Client: The target is a dinitrogenase iron-molybdenum cofactor biosynthesis domain-containing protein from Thermodesulfobacteriota, possibly just one domain of it.

Target sequence: MNIAIAVDGDSMESTVAEQFELCRNLLIVNAETMGVTTIPNAEKSLDLAGQKLAESVLQYDCEAVITCLIRPTAFELIAGACVTRFLGKGLDATTAMELMHSNRLELIRDANGGQSCGGAHHHH

Starting minibinder, 63 residues: QTRAEKIMKKAEERRESILEKLENGELTKLDMRFFHGYLKRHGLGDWEEYFTAEQREALRPYL

Predicted starting complex, target first:
């Protein structure tokens, strides 16, 4: 089982990125081994970055993504593939993953720059 | 093993893990959500197909 975590650093001690498309790295964490694959975010265009990061999420067959803000392009790719999105605001990656496993993280139900569907809608 | 066989094997492993967690009182709605997502991503049918009628009833609170 793989979990993707957008971070503002290069390790599990790093803070969850405030914006998916602006993360320094995407961490792909194997929840069984705790092995980490680090995928650098090299794109400057937000929508191209989001697309490439989301493609990595799908390539690694991730069950979930942990981030804060996420734009419609990346959100639609991830949600359309039935990959769950969790809000990790103010957490390091290790803590965010622990809280996700205990079902203590809030779901991201809509893109932050997208439509409100009558549920919780958070801006950063 | 083929890619399809690996995907199916992981579905079986998830099924077994769900039943173990249910027995131990550790199952959460998240476990079921991840299983549903896995089955849908890989075109593996509905979750009901992986459990007996008795098991499906026991899993109902976690849907």
């Amino acid at each position: 089982m793989n979990i993707a975590i957008a971070v503002d650093g290069d390790s599990m001690e790093s803070t969850v990125a405030e914006q998916f498309e602006l993360c320094r790295n995407l961490l792909i964490v194997n929840a069984e081994t705790m092995g980490v694959t680090t995928i650098p975010n090299a794109e400057k265009s937000l929508d191209l970055a989001g697309q490439k990061l989301a493609e990595s999420v799908l390539q690694y067959d991730c069950e979930a993504v942990i981030t804060c803000l996420i734009r419609p392009t990346a959100f639609e790719l991830i949600a359309g593939a039935c990959v769950t999105r969790f809000l990790g605001k103010g957490l390091d990656a290790t803590t965010a993953m622990e809280l996700m496993h205990s079902n203590r993280l809030e779901l991201i139900r809509d893109a932050n720059g997208g439509q409100s569907c009558g549920g919780a809608h958070h801006h950063h | 093993q083929t890619r399809a066989e690996k995907i199916m094997k992981k579905a079986e492993e998830r099924r077994e893990s769900i039943l173990e967690k249910l027995e131990n009182g550790e199952l959460t709605k998240l476990d079921m959500r991840f299983f549903h997502g896995y089955l849908k991503r890989h075109g593996l049918g509905d979750w009901e197909e992986y459990f007996t009628a008795e098991q499906r009833e026991a899993l109902r609170p976690y849907l």

How does the design sit?

Consultant: All structures and outcomes here are computed, with each mutation's effect inferred from a modelled interface rather than measured. The binder mainly uses its second helix. Its Phe34 rests against the target's Met1, Glu63, Ala64 and Phe86, and its Arg41 forms salt bridges with the target's Asp61 and Glu63. Binder Leu30 meets target Phe86, and binder Lys40 meets target Cys82.

Client: The mutations are all in the binder. What does Arg14Trp/His42Ser do?

Consultant: Arg14, in the first helix, forms a salt bridge with target Glu63, and His42, in the second, hydrogen-bonds to target Asp61. Predicted affinity falls, and the mutant has no reliable placement. Losing polar partners for the acidic residues may be responsible, though the mutations cannot be separated.

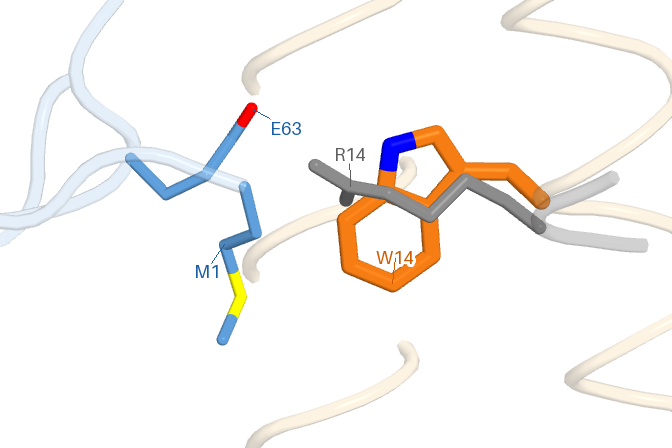
Arg14Trp near target Met1 and Glu63, with the old side chain gray, the new one orange and target residues blue. Dashes in these pictures mark polar contacts in a single prediction; a bond that most other predictions lack is treated as absent in the text.

Client: What about Phe34Met/Gly37Phe?

Consultant: Phe34 covers the patch around target Ala64 and Phe86, while Gly37, a turn along, grazes target Cys82. The pair is predicted to diminish binding greatly, leaving the docking uncertain. Methionine may cover less well than a flat ring, and phenylalanine may not fit where glycine sits.

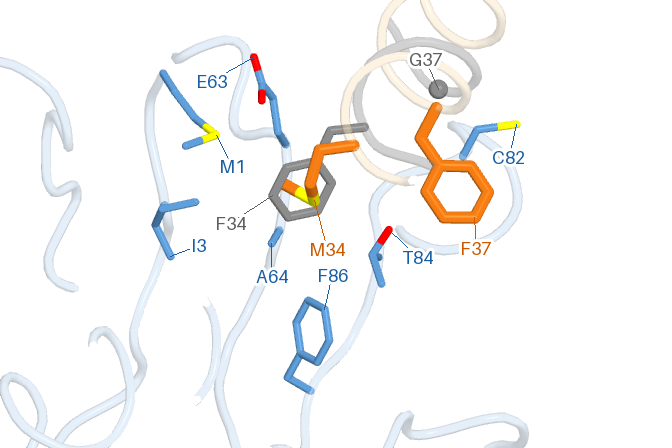
Phe34Met/Gly37Phe with target Met1, Glu63, Ala64, Cys82 and Phe86.

Client: And Arg41Tyr/His42Phe?

Consultant: Besides its salt bridges, Arg41 leans on target Ala81 and hydrogen-bonds to the backbone of target Cys82; His42 bonds to Asp61. Predicted affinity falls steeply, with no dependable binding arrangement. Neutral aromatic rings presumably make poor partners for this acidic loop.

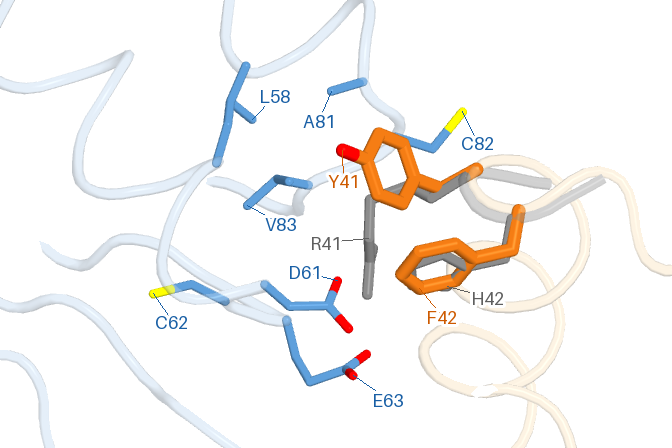
Arg41Tyr/His42Phe laid onto the earlier design's pose, near target Asp61, Glu63 and Cys82.

Client: How does Phe34Gly fare?

Consultant: This removes the ring lying against target Met1, Glu63, Ala64 and Phe86. It is predicted to diminish binding sharply, and the binder's position becomes unclear. As a lone mutation, it shows that position 34 matters. Glycine probably leaves the patch uncovered and may also loosen the helix.

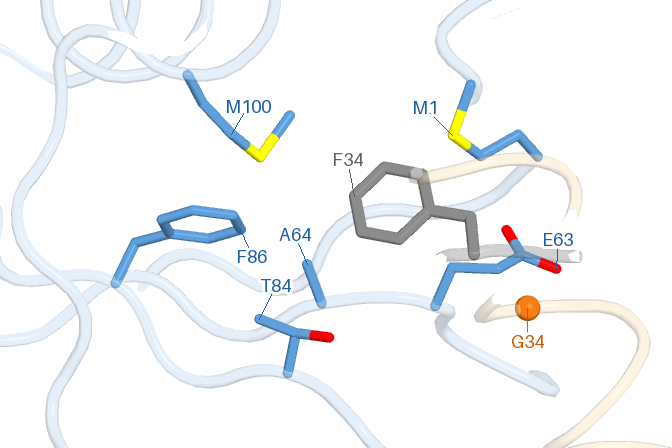
Phe34Gly facing target Met1, Glu63, Ala64 and Phe86.

Client: What happens with Arg33Phe?

Consultant: Arg33 touches and hydrogen-bonds to target Thr84, but lies near the like charge of target Arg85. Predicted affinity falls, and no trustworthy placement emerges. Removing the repulsion is evidently not enough; a rigid ring may sit awkwardly against this strand.

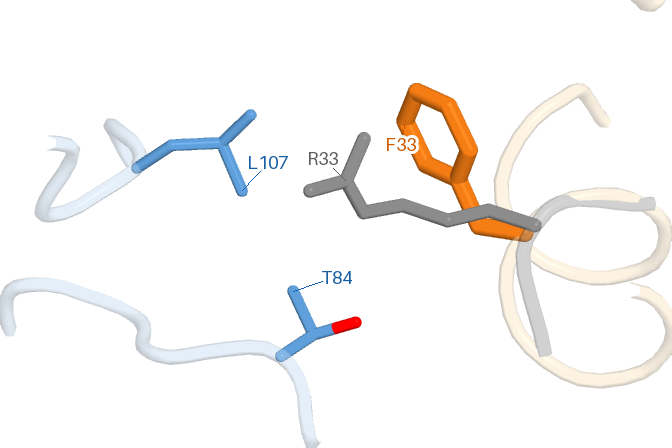
Arg33Phe beside target Thr84 and Leu107.

Client: And Phe34Asn/Gly37Trp?

Consultant: These replace the ring on the target's Phe86 patch and the glycine by its Cys82. A large fall in affinity is predicted, with the docking unresolved. Asparagine is small and polar for that mostly nonpolar surface, and tryptophan could add crowding.

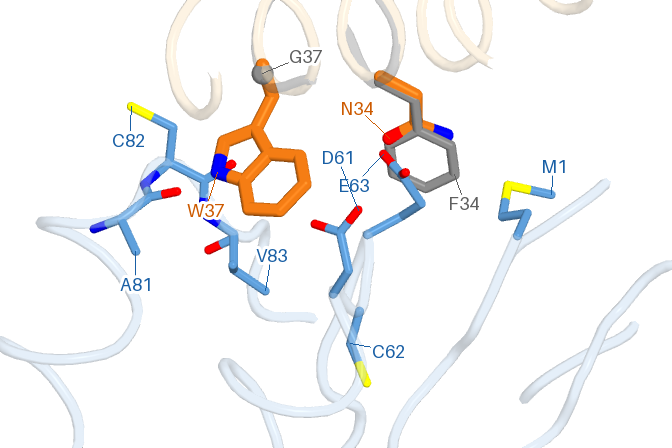
Phe34Asn/Gly37Trp laid onto the earlier design's pose, near target Met1, Glu63 and Cys82.

Client: What does Thr28Ile/Tyr38Lys do?

Consultant: Thr28, in the loop before the second helix, has no lasting target contact, and Tyr38 only brushes target Asp61 and Glu63. The pair is predicted to boost binding and becomes the best design so far. Lys38 forms salt bridges with both acids, while Ile28 just reaches target His101. The added charge pairing is the likelier cause, although neither mutation is tested alone.

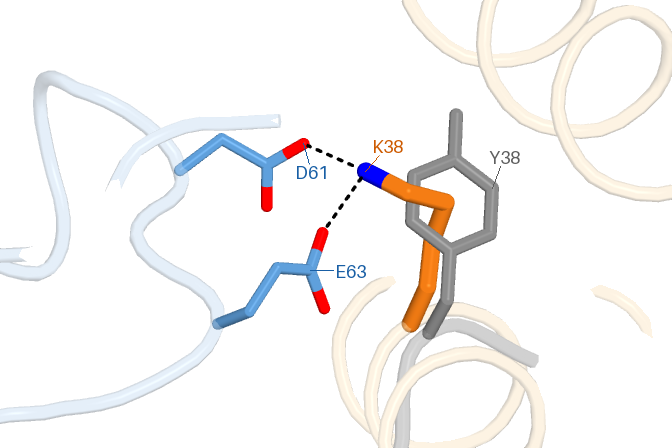
Tyr38Lys beside target Asp61 and Glu63.

Client: On that design, what about Lys9Arg/Lys29Glu?

Consultant: Neither lysine, one in each of the first two helices, keeps contact with the target. Predicted affinity stays about level, so the mutations are not kept. Arg9 remains clear of the target and Glu29 only skims its Asn103, which probably explains the indifference.

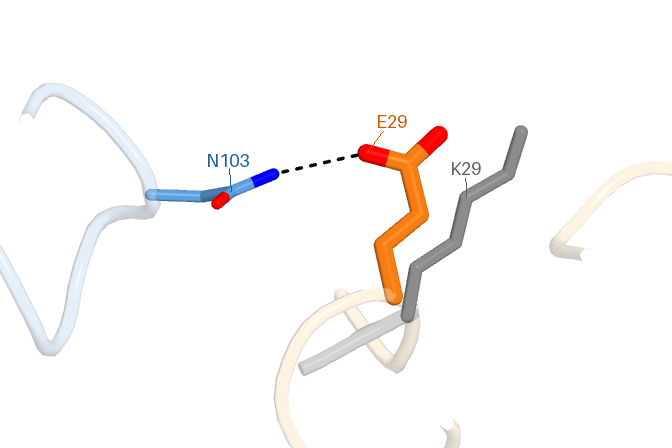
Lys29Glu near target Asn103.

Client: And Lys38Arg/Arg41Ala?

Consultant: Both old residues pair with target Asp61 and Glu63, and Arg41 also contacts Ala81, Val83 and the Cys82 backbone. Predicted affinity falls a long way, and the complex is poorly defined. Alanine can supply none of those polar bonds, and arginine at 38 apparently cannot compensate.

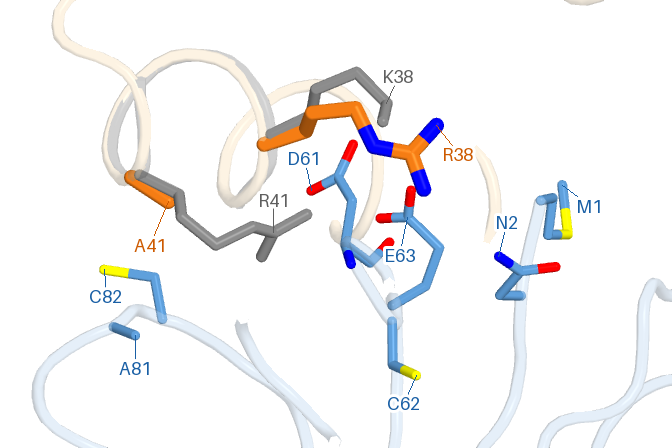
Lys38Arg/Arg41Ala laid onto the earlier design's pose, near target Asp61, Glu63 and Cys82.

Client: How about Leu30Val/Arg41Leu?

Consultant: Leu30 lies against target Phe86 and Met100, while Arg41 ties into the acidic loop and the Cys82 backbone. Together the mutations are predicted to diminish binding heavily, with no settled placement. Leucine at 41 offers bulk without charge or hydrogen bonds, a plausible cause, but valine's share is unknown from this mutant.

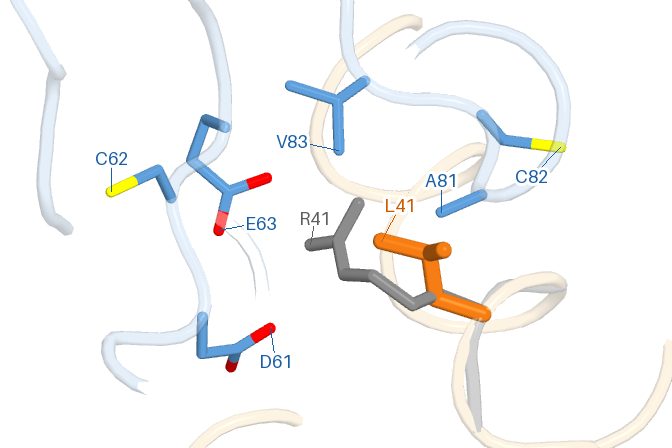
Arg41Leu laid onto the earlier design's pose, near target Asp61, Glu63, Cys82 and Val83.

Client: What of Phe34Lys/Arg41Met?

Consultant: Phe34, now also touching target Ile3, covers the nonpolar patch, and Arg41 pairs with the target's acids. Predicted affinity falls drastically, and the docking is indeterminate. Charge lands on the greasy surface and disappears from the acidic loop, so both sites are probably mismatched.

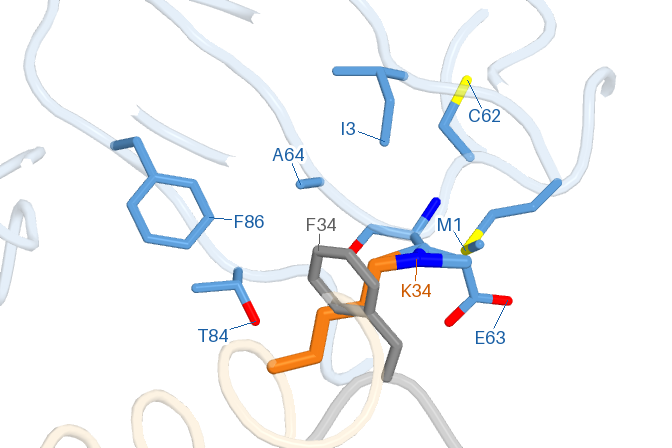
Phe34Lys among target Met1, Ile3, Glu63, Ala64 and Phe86.

Client: And Glu13Lys?

Consultant: Glu13 is in the first helix, with no persistent target contact. The mutation is predicted to diminish binding. Lys13 makes no steady contact either, and binder Arg33 gains one with target Leu107. The contacts do not explain the decline.

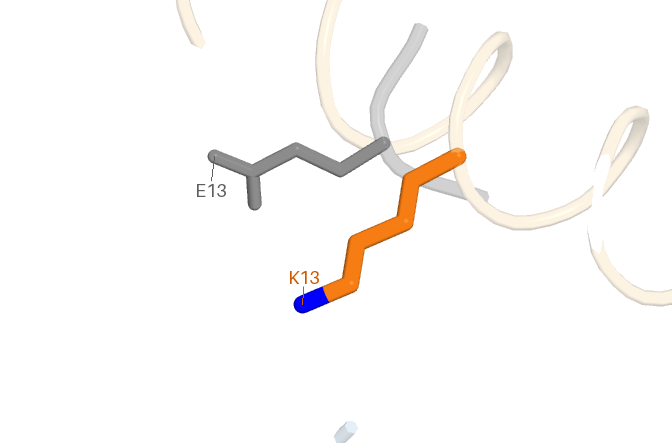
Glu13Lys, with no target residue close enough to be drawn.

Client: What does Arg33Met/Phe34Glu do?

Consultant: In the best design so far, Arg33 rests on target Thr84 and Phe34 on the neighbouring nonpolar patch. Predicted affinity falls markedly, without a credible placement. Glutamate would put a negative charge on that patch, close to target Glu63, which could mask any effect of Met33.

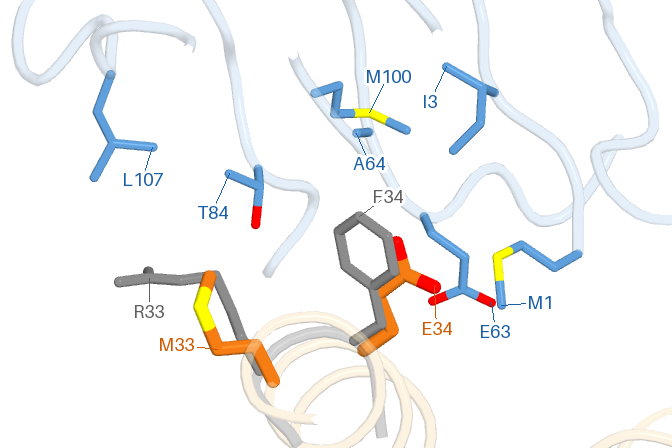
Arg33Met/Phe34Glu laid onto the earlier design's pose, near target Ile3, Glu63, Ala64 and Thr84.

Client: And Arg14Met/Arg33Leu?

Consultant: By now Arg14 only grazes target Met1 and Glu63, while Arg33 lies on Thr84. This pair is predicted to boost binding greatly and becomes the best design so far. Met14 brushes Glu63, Leu33 keeps the Thr84 contact, and binder Lys38 now also nestles against Glu63. Leucine may shed the charge near target Arg85 while fitting better than phenylalanine, but the credit belongs to the pair.

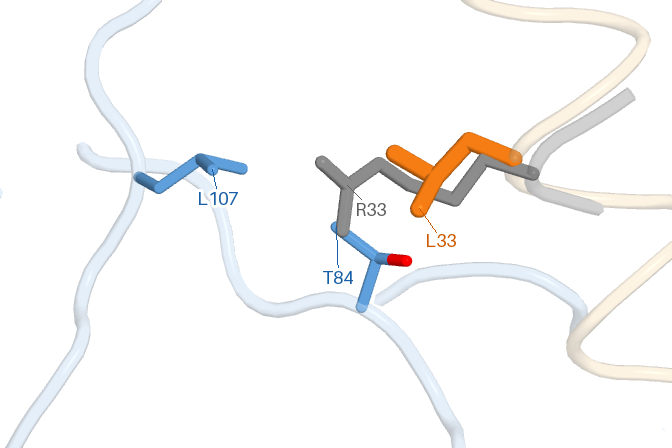
Arg33Leu beside target Thr84 and Leu107.

Client: From there, what about Leu30Met/Arg41Lys?

Consultant: Leu30 touches target Phe86 and Met100, and Arg41 retains its salt bridges and backbone bond. Predicted affinity falls sharply, and the binder has no clear position. Lysine preserves the charge but lacks arginine's reach and broad hydrogen-bonding head, which may be needed to span the acids and Cys82. Met30 could also contribute.

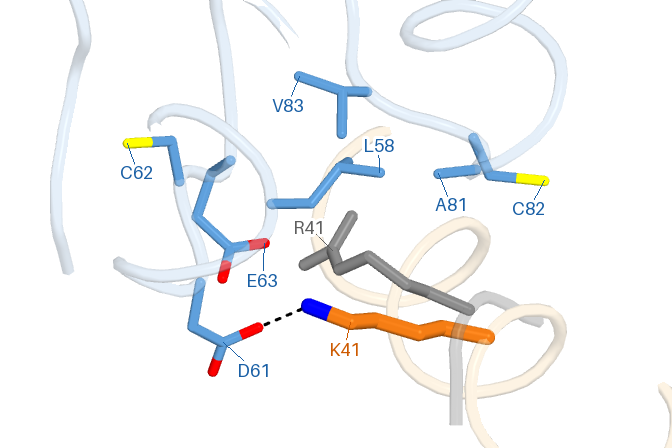
Arg41Lys near target Asp61, Glu63, Ala81 and Cys82.

Client: What does Leu30Val do by itself?

Consultant: It shortens the side chain resting on target Phe86 and Met100. Predicted affinity rises, making this the best design so far. Val30 meets target Asn103 instead, and binder Lys29 joins it there. A smaller residue may let this end of the helix settle against the target's loop. That also points to Arg41Leu as the trouble in the earlier pairing, although the background differs.

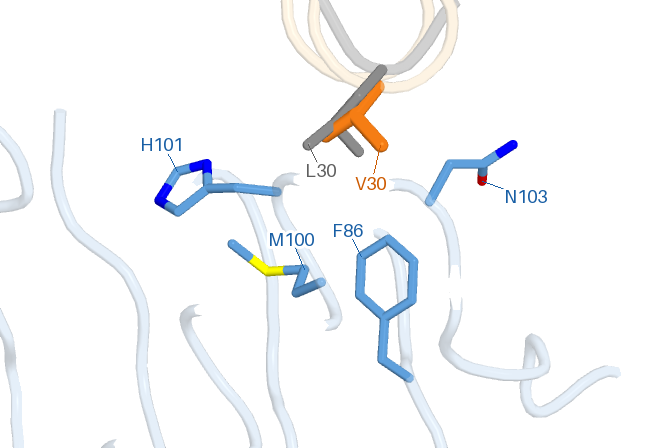
Leu30Val near target Phe86, Met100, His101 and Asn103.

Client: And Gly37Lys?

Consultant: Gly37 lightly touches target Ala81 and Cys82. The mutation is predicted to diminish binding severely. Lys37 presses on Cys82, but binder Leu27, Lys29 and Lys38 lose their packing against target Ser102, Asn103 and Glu63, respectively. A long side chain probably pushes the helix out of place, consistent with the mutants carrying phenylalanine or tryptophan here.

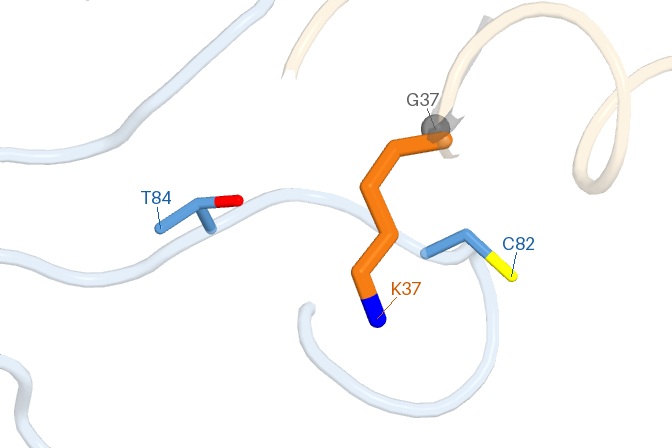
Gly37Lys beside target Cys82 and Thr84.

Client: How does Glu26Thr/Val30Leu fare?

Consultant: Glu26, in the loop, has no regular target contact, and Val30 rests on target Asn103. Predicted affinity falls. Thr26 stays out of contact and Leu30 returns to Phe86 and Met100, while binder Leu27 and Lys29 lose Ser102 and Asn103. This mirrors the gain from Leu30Val, so leucine is the likely cause.

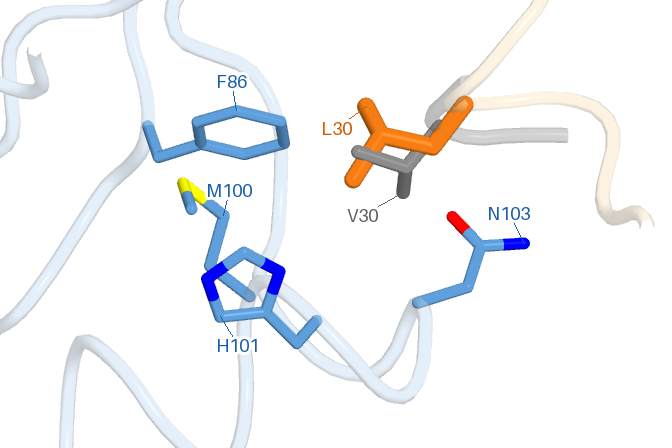
Val30Leu near target Phe86, Met100, His101 and Asn103.

Client: Which design comes out best overall?

Consultant: The one carrying Arg14Met/Thr28Ile/Leu30Val/Arg33Leu/Tyr38Lys. Its predicted affinity is far above the starting design's, and its interface is modelled with confidence.

Final sequence: QTRAEKIMKKAEEMRESILEKLENGELIKVDMLFFHGKLKRHGLGDWEEYFTAEQREALRPYL

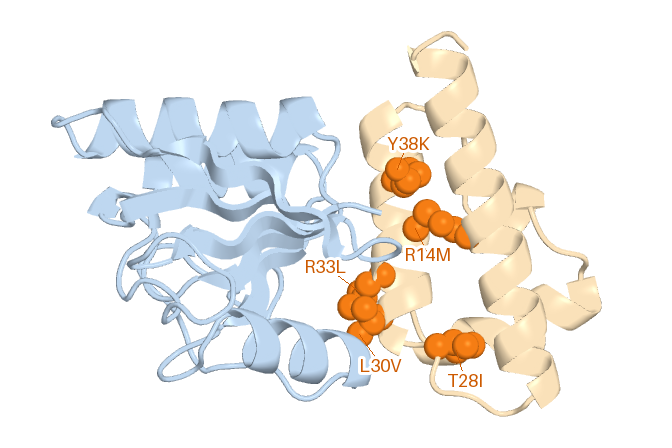
The whole final complex, with the target pale blue, the binder pale orange and side chains that differ from the start as orange spheres.

Client: So what does this target want from a binder?

Consultant: The predictions favor a helix that serves a nonpolar patch and an acidic loop together. Binder Phe34 covers the patch formed by target Met1, Ile3, Ala64, Phe86 and Met100. Lys38 and Arg41 pair with target Asp61 and Glu63, helped by His42's bond to Asp61, and Arg41 also reaches the Cys82 backbone. Every mutant replacing Arg41 fares much worse, even with lysine, though each carries a second mutation.

Around that core, they favor glycine at 37 for close approach and compact valine at 30, with Leu27 and Lys29 meeting target Ser102 and Asn103. Leucine at 33 is favored too, at least alongside Met14. They argue against small, polar or charged residues at 34, large side chains at 37, phenylalanine at 33, and giving up the arginine at 41.